Redesigning a minibinder against an HPt domain

The target was the HPt domain-containing protein from Croceibacter atlanticus.

Target sequence: MYNLNDIKDIANGDQEFLRTLIKTFIVEVPPDANGLSEAVENGNAALAYQYAHKLKPNLKSFGLNLDFEIGVIENWSERKTEQENAAKASLAISSTIHKVIKSLREDYSL

Starting minibinder sequence: DDEEEELDENRIERLLSLFHWFLRYLLRRAEDEGGEGNEEVRRWARRIPKRFRRNLRELIERYRRRRRERRAAEEEEQ

This is the structural model for those sequences.
């Protein structure tokens, strides 16, 4: 579900640092995912774009394959797709984030 | 083989983004503790493994070296 190769390479065997990087994801990502979902529900494409853009590097660093879904949110703000498609993408992003956080908490006792 | 070189560069860019994201987390944590943000960041920098800074510098230098070597190779192709 996730890939920590980048995270592990920078931690380089330092388990405390690895846990801190993982904890950063667990703490910082859910508020942004919630903000994205609310912006989409409210029809606020500009704000949804801002949250999606903020999330993108964090999701990539943890190996999440959500580039398509992020792109749908960005295209909605450019009026290239409909709000219903953005809503589906937002749900997929949130669902994946919650599954990954659950797995990270279990795998690293957080 | 071009894809492998781009993946190395993309990986380093992701690690740079991760480093900045991690610093943002430290700053947020310092603010939550009612803190003096710069002083808290300095404390965390001293306590955060020096390996992170060393590893990031080494990855950045390898990335910059490979980029220079690729540009030089492209120019000699002409």
């Amino acid at each position: 579900m996730y890939n920590l190769n980048d995270i592990k390479d920078i931690a380089n065997g330092d388990q405390e640092f690895l846990r801190t990087l993982i904890k950063t994801f667990i703490v910082e990502v859910p508020p942004d995912a919630n903000g994205l979902s609310e912006a989409v529900e409210n029809g606020n494409a500009a704000l949804a774009y801002q949250y999606a853009h903020k999330l993108k590097p964090n999701l990539k660093s943890f190996g999440l394959n959500l580039d398509f879904e992020i792109g749908v949110i960005e295209n909605w703000s450019e009026r290239k797709t409909e709000q219903e498609n953005a809503a589906k993408a937002s749900l997929a992003i949130s669902s994946t984030i919650h599954k990954v956080i659950k797995s990270l908490r279990e795998d690293y006792s957080l | 083989d071009d894809e492998e070189e781009e993946l190395d560069e993309n990986r380093i860019e992701r690690l740079l983004s991760l480093f900045h994201w991690f610093l943002r987390y430290l700053l947020r944590r310092a603010e939550d503790e009612g803190g003096e943000g710069n002083e808290e960041v300095r404390r965390w920098a001293r306590r955060i493994p020096k390996r992170f800074r060393r590893n990031l510098r080494e990855l950045i230098e390898r990335y910059r070296r490979r980029r220079r070597e690729r540009r030089a190779a492209e120019e000699e192709e002409q």

Nothing was measured at the bench: all structures and effects on binding are a model's predictions.

1. The first step, F22L in the binder's first helix, left predicted affinity about where it was. Leucine is a smaller hydrophobic residue than phenylalanine, but the model could not place either version reliably on the target, so there were no contacts to compare. The starting design remained the current lead.

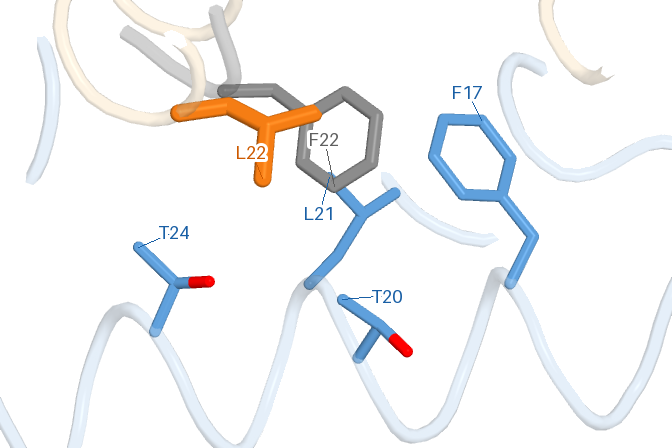
F22L with target Phe17, Thr20, Leu21 and Thr24, showing the old side chain in gray, the new one in orange and target residues in blue. Each close-up shows one of several predicted models, with close polar atoms joined by dashes; a bond that most other predictions lack is treated as absent in the text.

2. L15V and S17G in the first helix, together with L59A in the second, were computed to be unfavorable. All three shortened a side chain, and glycine tends to destabilize helices, which may have mattered. With the binding mode still uncertain, no contact could explain the result, and the changes were dropped.

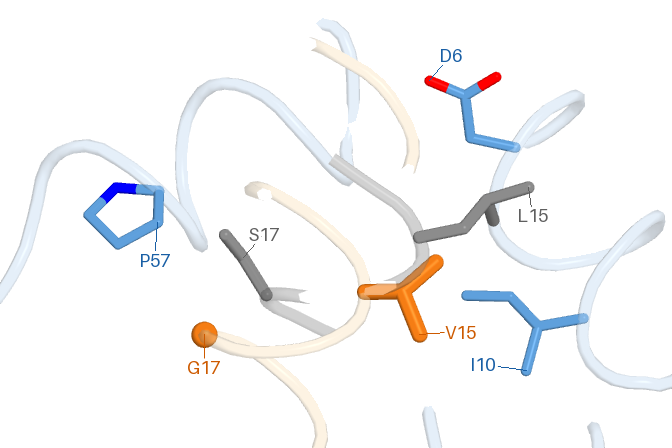
L15V and S17G, shown with target Asp6, Ile10 and Pro57.

3. With W21L in the first helix, predicted affinity increased greatly. The binder now took up a well-defined position, with its new leucine against target Thr24, Glu28 and Asn58. These residues are polar, but their carbon atoms offer some surface to a compact hydrophobic side chain. Tryptophan may have been too bulky to let the helix settle there. This design became the current lead.

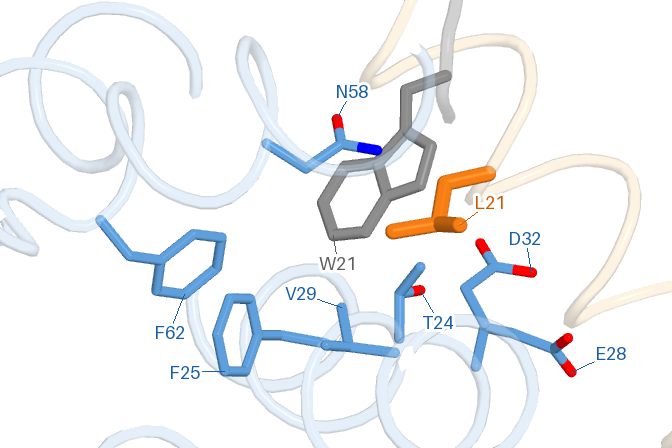
W21L among target residues including Thr24, Phe25, Glu28 and Asn58.

4. Pairing R14K with F22M, both in the first helix, made the modelled interaction much weaker. In the current lead, binder Arg14 formed a salt bridge with target Asp6 and lay against target Pro57 and Lys60, while binder Phe22 touched target Thr20. The variant could no longer be placed reliably and was discarded. Lysine keeps the charge but has less reach than arginine, and methionine replaces a rigid ring with a flexible chain; either could have been responsible.

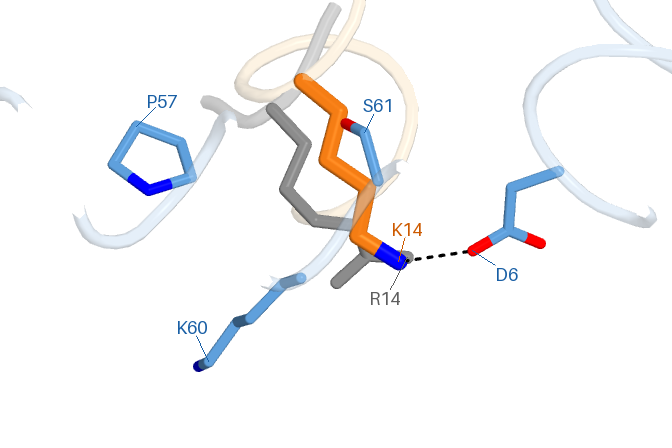
R14K beside target Asp6, Pro57, Lys60 and Ser61.

5. S17H, in the first helix, was predicted to diminish binding. The small serine and the larger histidine both rested on target Pro57, so the ring found no new partner. The contacts did not explain the decline, and the current lead kept its serine.

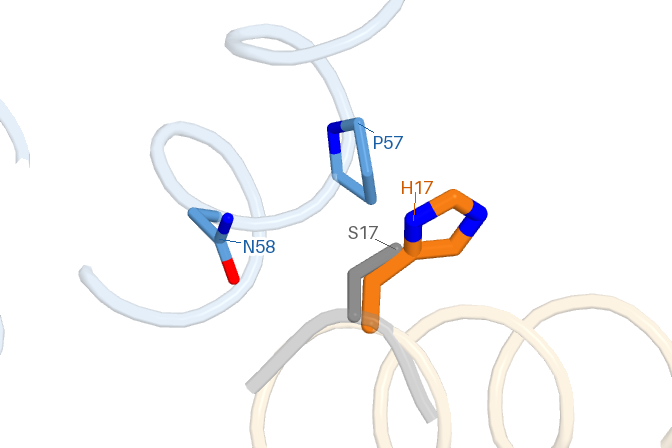
S17H next to target Pro57 and Asn58.

6. Y25W caused a large decrease in predicted affinity. From the first helix, binder Tyr25 had lain across target Lys23, Thr24, Val27 and Glu28, a patch where its ring could cover nonpolar atoms while its hydroxyl tolerated charged neighbors. With tryptophan, the model found no dependable arrangement of the complex, suggesting that the wider ring fitted poorly. Tyrosine stayed.

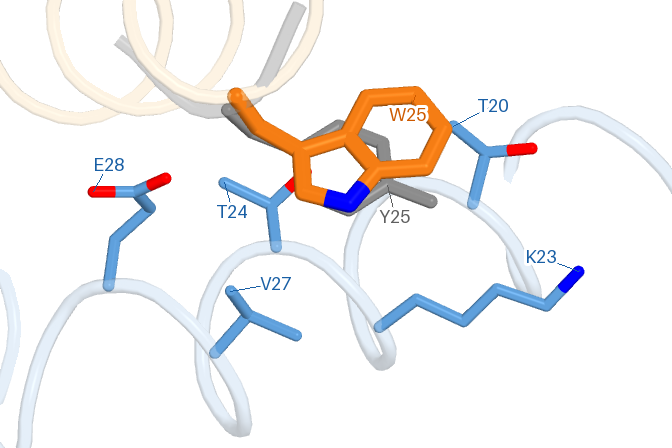
Y25W with target Thr20, Lys23, Thr24, Val27 and Glu28.

7. The combination of S17L and Y25T was computed to be strongly unfavorable. Binder Ser17 had touched target Pro57 and binder Tyr25 had covered the patch around target Thr24, but the variant had no clear binding mode and was set aside. Threonine is probably too short to stand in for the ring, and it is a poor helix former, although the new leucine may have shared the blame.

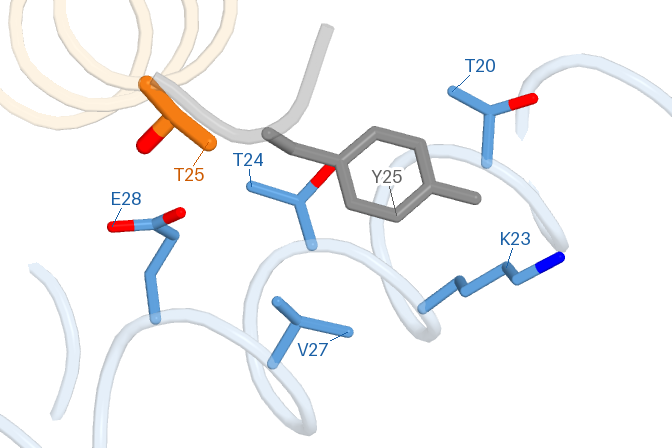
Y25T with target Thr20, Lys23, Thr24, Val27 and Glu28.

8. R24Q, in the first helix, was predicted to be harmless but brought no gain. Binder Arg24 had formed salt bridges with target Glu28 and Asp32 and a hydrogen bond to the Glu28 backbone, while sitting near the positive charge of target Lys54. Neutral glutamine stayed against Glu28 and hydrogen-bonded to both it and Lys54. Those bonds and the relief from repulsion plausibly offset the lost salt bridges. The current lead was unchanged.

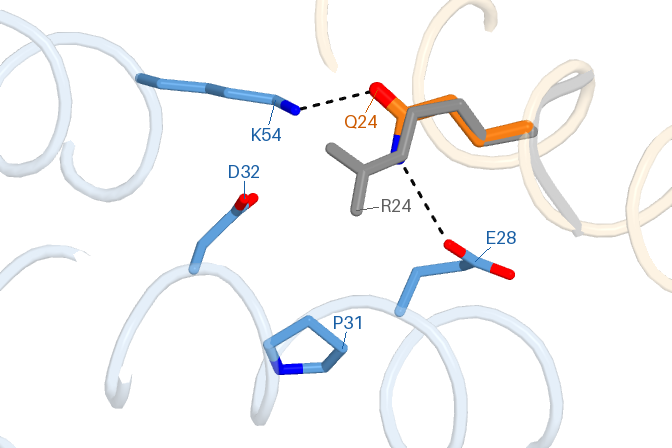
R24Q near target Glu28, Pro31, Asp32 and Lys54.

9. Two changes in the second helix, R51K and E58R, made the modelled interaction stronger. Binder Lys51 did much the same job as the arginine, pairing with target Asp14 and leaning on target Phe17. Binder Glu58 had lacked a steady partner, whereas Arg58 formed a salt bridge with target Asp9 and a hydrogen bond to its backbone. Salt bridges also appeared from binder Arg62 to target Asp9 and from binder Glu40 to target Lys23. Reversing a negative charge near this acidic stretch was the likelier cause, though neither change was tried alone. Both were carried forward.

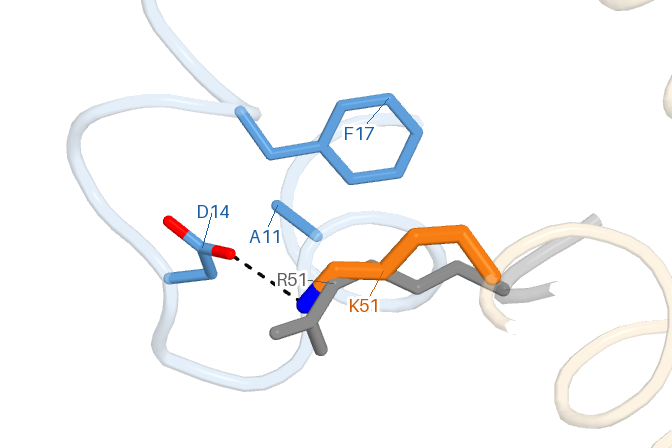
R51K alongside target Ala11, Asp14 and Phe17.

10. Predicted affinity decreased with R11K in the first helix. Binder Arg11 had only grazed target Asp6, and the lysine gained a salt bridge with target Asp9. Elsewhere, binder Ile48 reached target Phe17, but binder Phe22 left that ring and binder Trp44 left target Thr20. Binder Glu40 also lost target Lys23 and approached the like-charged target Glu16. The wider rearrangement apparently cost more than the new salt bridge supplied, and arginine was retained.

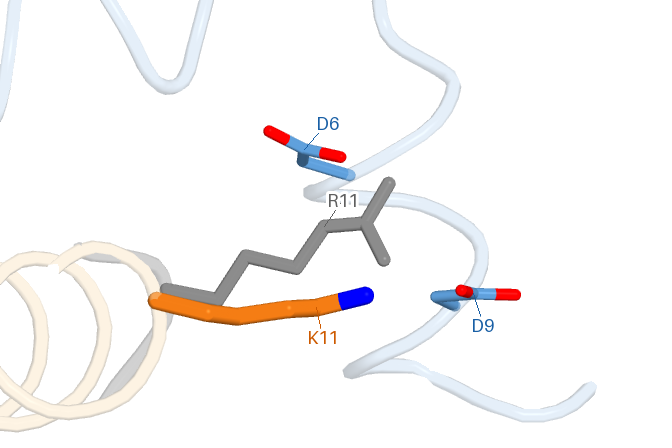
R11K with target Asp6 and Asp9.

11. F22L, tried again on the current lead, was predicted to boost binding. Binder Phe22 had touched target Phe17, Thr20 and Thr24, while the leucine nestled against target Leu21. Binder Ile48 gained contact with target Phe17, and binder Phe52 with target Ile10 and Leu21. In exchange, binder Leu18 eased away from target Ile7 and Leu21, and binder Glu40 lost its salt bridge. The smaller side chain may have let the second helix close onto the hydrophobic patch. The change was kept; it had made no difference in step 1, perhaps because there was no settled interface to refine.

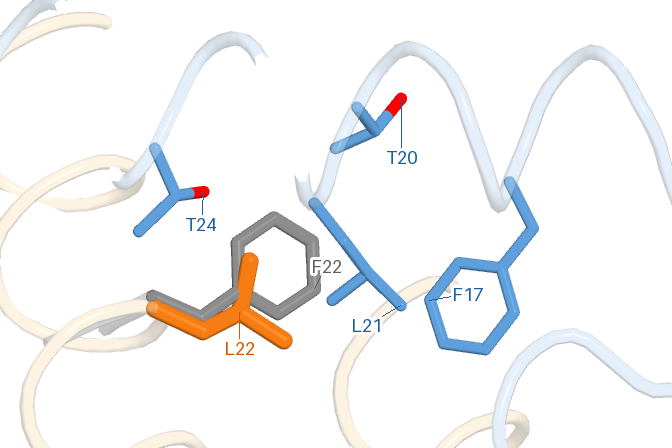
F22L amid target Phe17, Thr20, Leu21 and Thr24.

12. L56I, in the second helix, was predicted to be very harmful. Binder Leu56 had rested against target Ile10, but isoleucine made no lasting contact. Some first-helix packing returned, yet the salt bridges from binder Arg11 to target Asp6 and from binder Lys51 to target Asp14 disappeared. Isoleucine has the same atoms as leucine but branches closer to the backbone, which probably suited this helical position less well. The change was rejected.

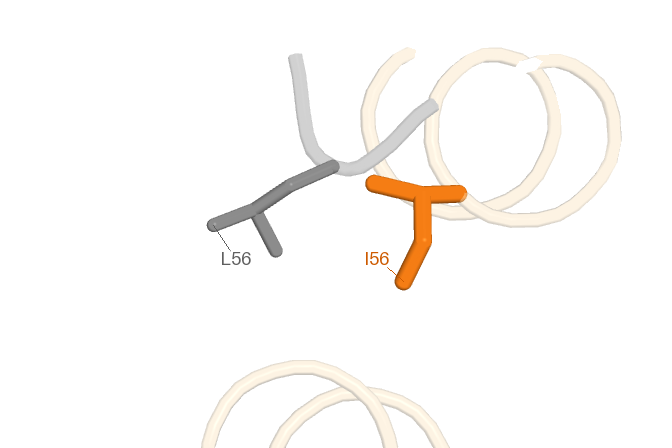
L56I with the old binder laid onto the new pose and no target residue close enough to draw.

13. The modelled interaction became far weaker with L59H, about one turn along the same helix. Binder Leu59 had lain against target Asp9 and Ile10, and histidine held on to neither. Binder Leu56 also lost target Ile10, and binder Phe52 lost target Leu21. A polar ring seemed a poor substitute at the edge of this hydrophobic cluster, and the current lead stood.

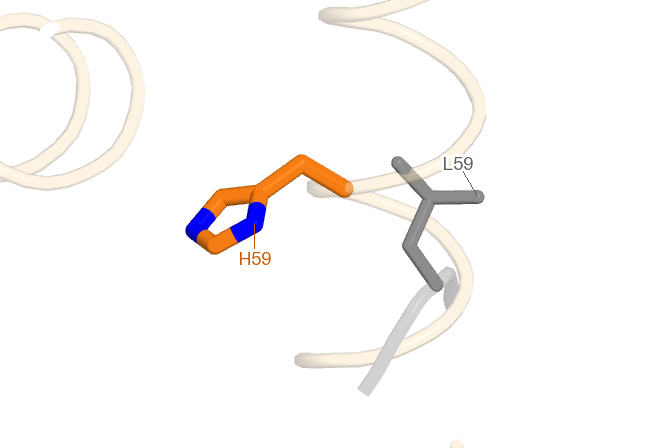
L59H with the old binder overlaid on the new pose and no target residue near enough to show.

14. Together, L18T in the first helix and F52Q in the second sharply decreased predicted affinity. Binder Leu18 had brushed target Ile7, Leu21, Asn58 and Phe62; threonine instead touched target Ile10 and hydrogen-bonded to target Ser61. Binder Phe52 had spanned target Ile10, Phe17 and Leu21, of which glutamine kept only Phe17. Binder Asn55 and Leu56 lost their packing against target Ile10 as well. Making this surface more polar likely spoiled its match to the target, though the two effects could not be separated. Neither change was kept.

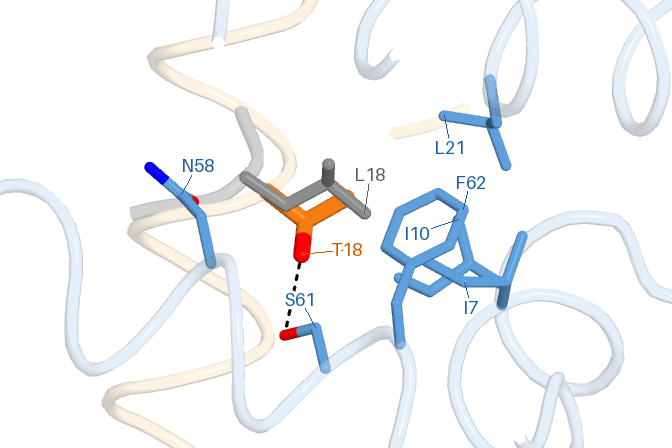
L18T surrounded by target Ile7, Ile10, Leu21, Asn58, Ser61 and Phe62.

15. S17H in the first helix, with V41F and L59V in the second, was computed to be favorable. Binder His17 stayed on target Pro57 but lacked the hydrogen bond that serine had by then formed with target Asn58. Binder position 41 had no steady target contact before or after, and binder Val59 touched target Asp9 and Ile10 more lightly than leucine had. These contacts did not account for the gain, and S17H alone had been predicted to be harmful in an earlier background. All three changes entered the current lead as a set.

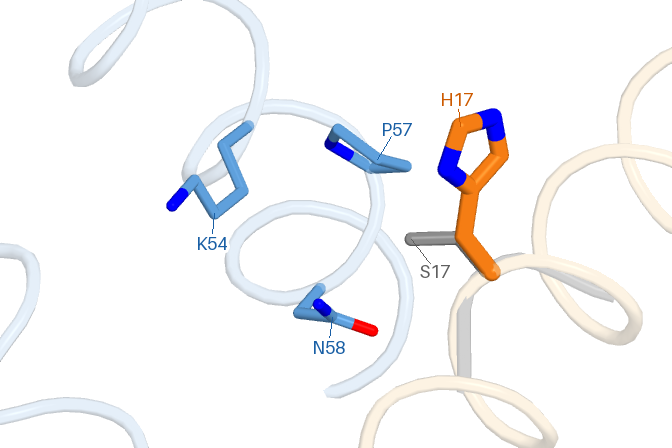
S17H with target Lys54, Pro57 and Asn58.

16. A repeat of R11K had essentially no effect on predicted affinity. Where binder Arg11 had only skimmed target Asp6, lysine lay against it and formed salt bridges with both Asp6 and Asp9 of the target. As in step 10, added charge pairing brought no improvement, possibly because these groups were already well served by water. Arginine remained.

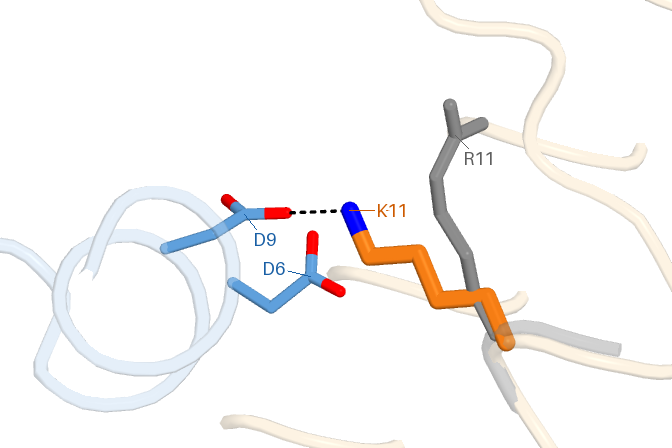
R11K beside target Asp6 and Asp9.

17. Combining L15V, R24K and K51L weakened the modelled interaction. Binder Val15 preserved leucine's contact with target Ile10. Binder Lys24 lost arginine's bonds to target Glu28 and Asp32 but remained near target Lys54, so unlike the glutamine of step 8, it kept the repulsion without compensation. Binder Leu51 still touched target Phe17 but could not form the salt bridge to target Asp14. The lost charge pairs offered a plausible explanation, without singling out one change, and the set was dropped.

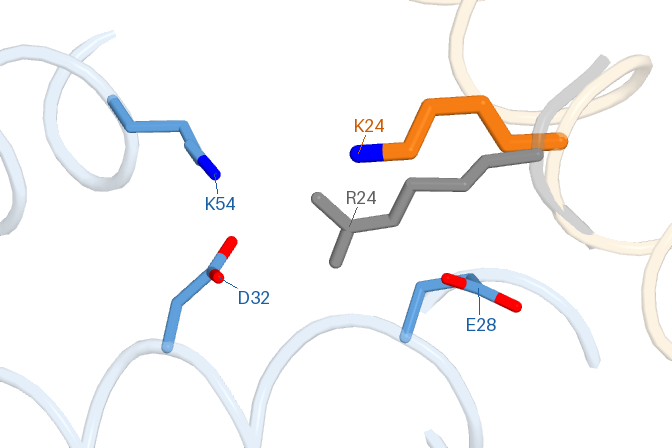
R24K near target Glu28, Asp32 and Lys54.

18. E69R, far along the second helix, was computed to be neutral. Neither glutamate nor arginine made steady contact with the target, suggesting that extra positive charge did little without an acidic partner in reach. The current lead kept Glu69.

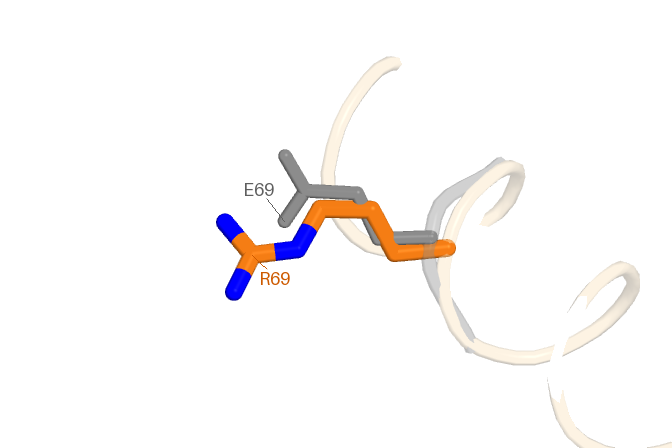
E69R, with no target residue close enough to be drawn.

19. L18F in the first helix, E36R in the loop and L56Y in the second helix were predicted to diminish binding greatly. Binder Phe18 replaced leucine's light touches with packing against target Ile7, Leu21, Thr24 and Phe62, plus a backbone hydrogen bond to target Asn58. Binder Tyr56 still met target Ile10, and binder position 36 had no steady partner in either form. The richer contacts did not explain the loss, although two larger rings may have crowded the interface. The variant was discarded.

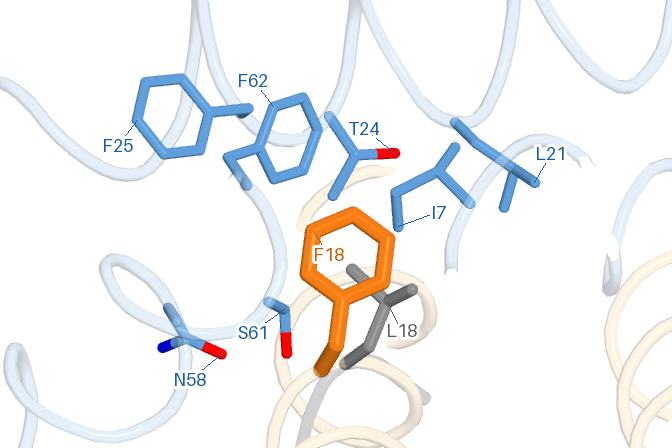
L18F among target residues including Ile7, Leu21, Thr24, Asn58 and Phe62.

The best design overall came from step 15 and carried S17H, W21L, F22L, V41F, R51K, E58R and L59V. Its predicted binding was far stronger than that of the starting design, and its interface was modelled with confidence.

Final sequence: DDEEEELDENRIERLLHLFHLLLRYLLRRAEDEGGEGNEEFRRWARRIPKKFRRNLRRVIERYRRRRRERRAAEEEEQ

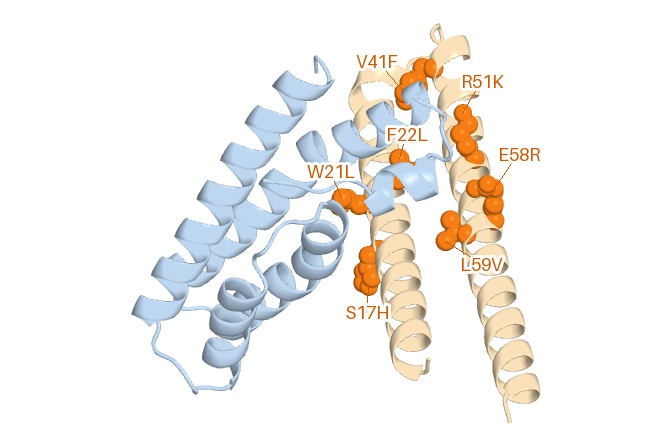
The whole final complex, with the target in pale blue, the binder in pale orange and side chains that differ from the start as orange spheres.

Against this target, the predictions favored a hydrophobic center with carefully sized side chains. On the binder's first helix, that meant leucine at position 21 against target Thr24, Glu28 and Asn58, leucine at 22 against target Leu21, and tyrosine at 25 across target Lys23, Thr24, Val27 and Glu28. Binder Leu15, Ile48, Phe52 and Leu56 together covered target Ile10, Phe17 and Leu21. Binder Trp44 on target Thr20, binder His17 on target Pro57 and binder Asn55 on the backbone of target Ile10 extended that surface.

Around the center, the predictions favored positive residues within reach of the target's acidic groups. Binder Arg14 paired with target Asp6, binder Lys51 with target Asp14, binder Arg62 with target Asp9, and binder Arg24 and Arg28 with target Glu28, while binder Arg58 ended up hydrogen-bonded to target Asn12. Glutamine served about as well as arginine at binder position 24, next to target Lys54.

The predictions argued against tryptophan at binder positions 21 and 25, isoleucine at 56 and histidine at 59. Less directly, since the changes came in groups, they also disfavored polar residues at 18 and 52 together, or aromatic rings at 18 and 56 together. Preserving the fit of the hydrophobic center generally mattered more to predicted binding than adding another salt bridge at its edge.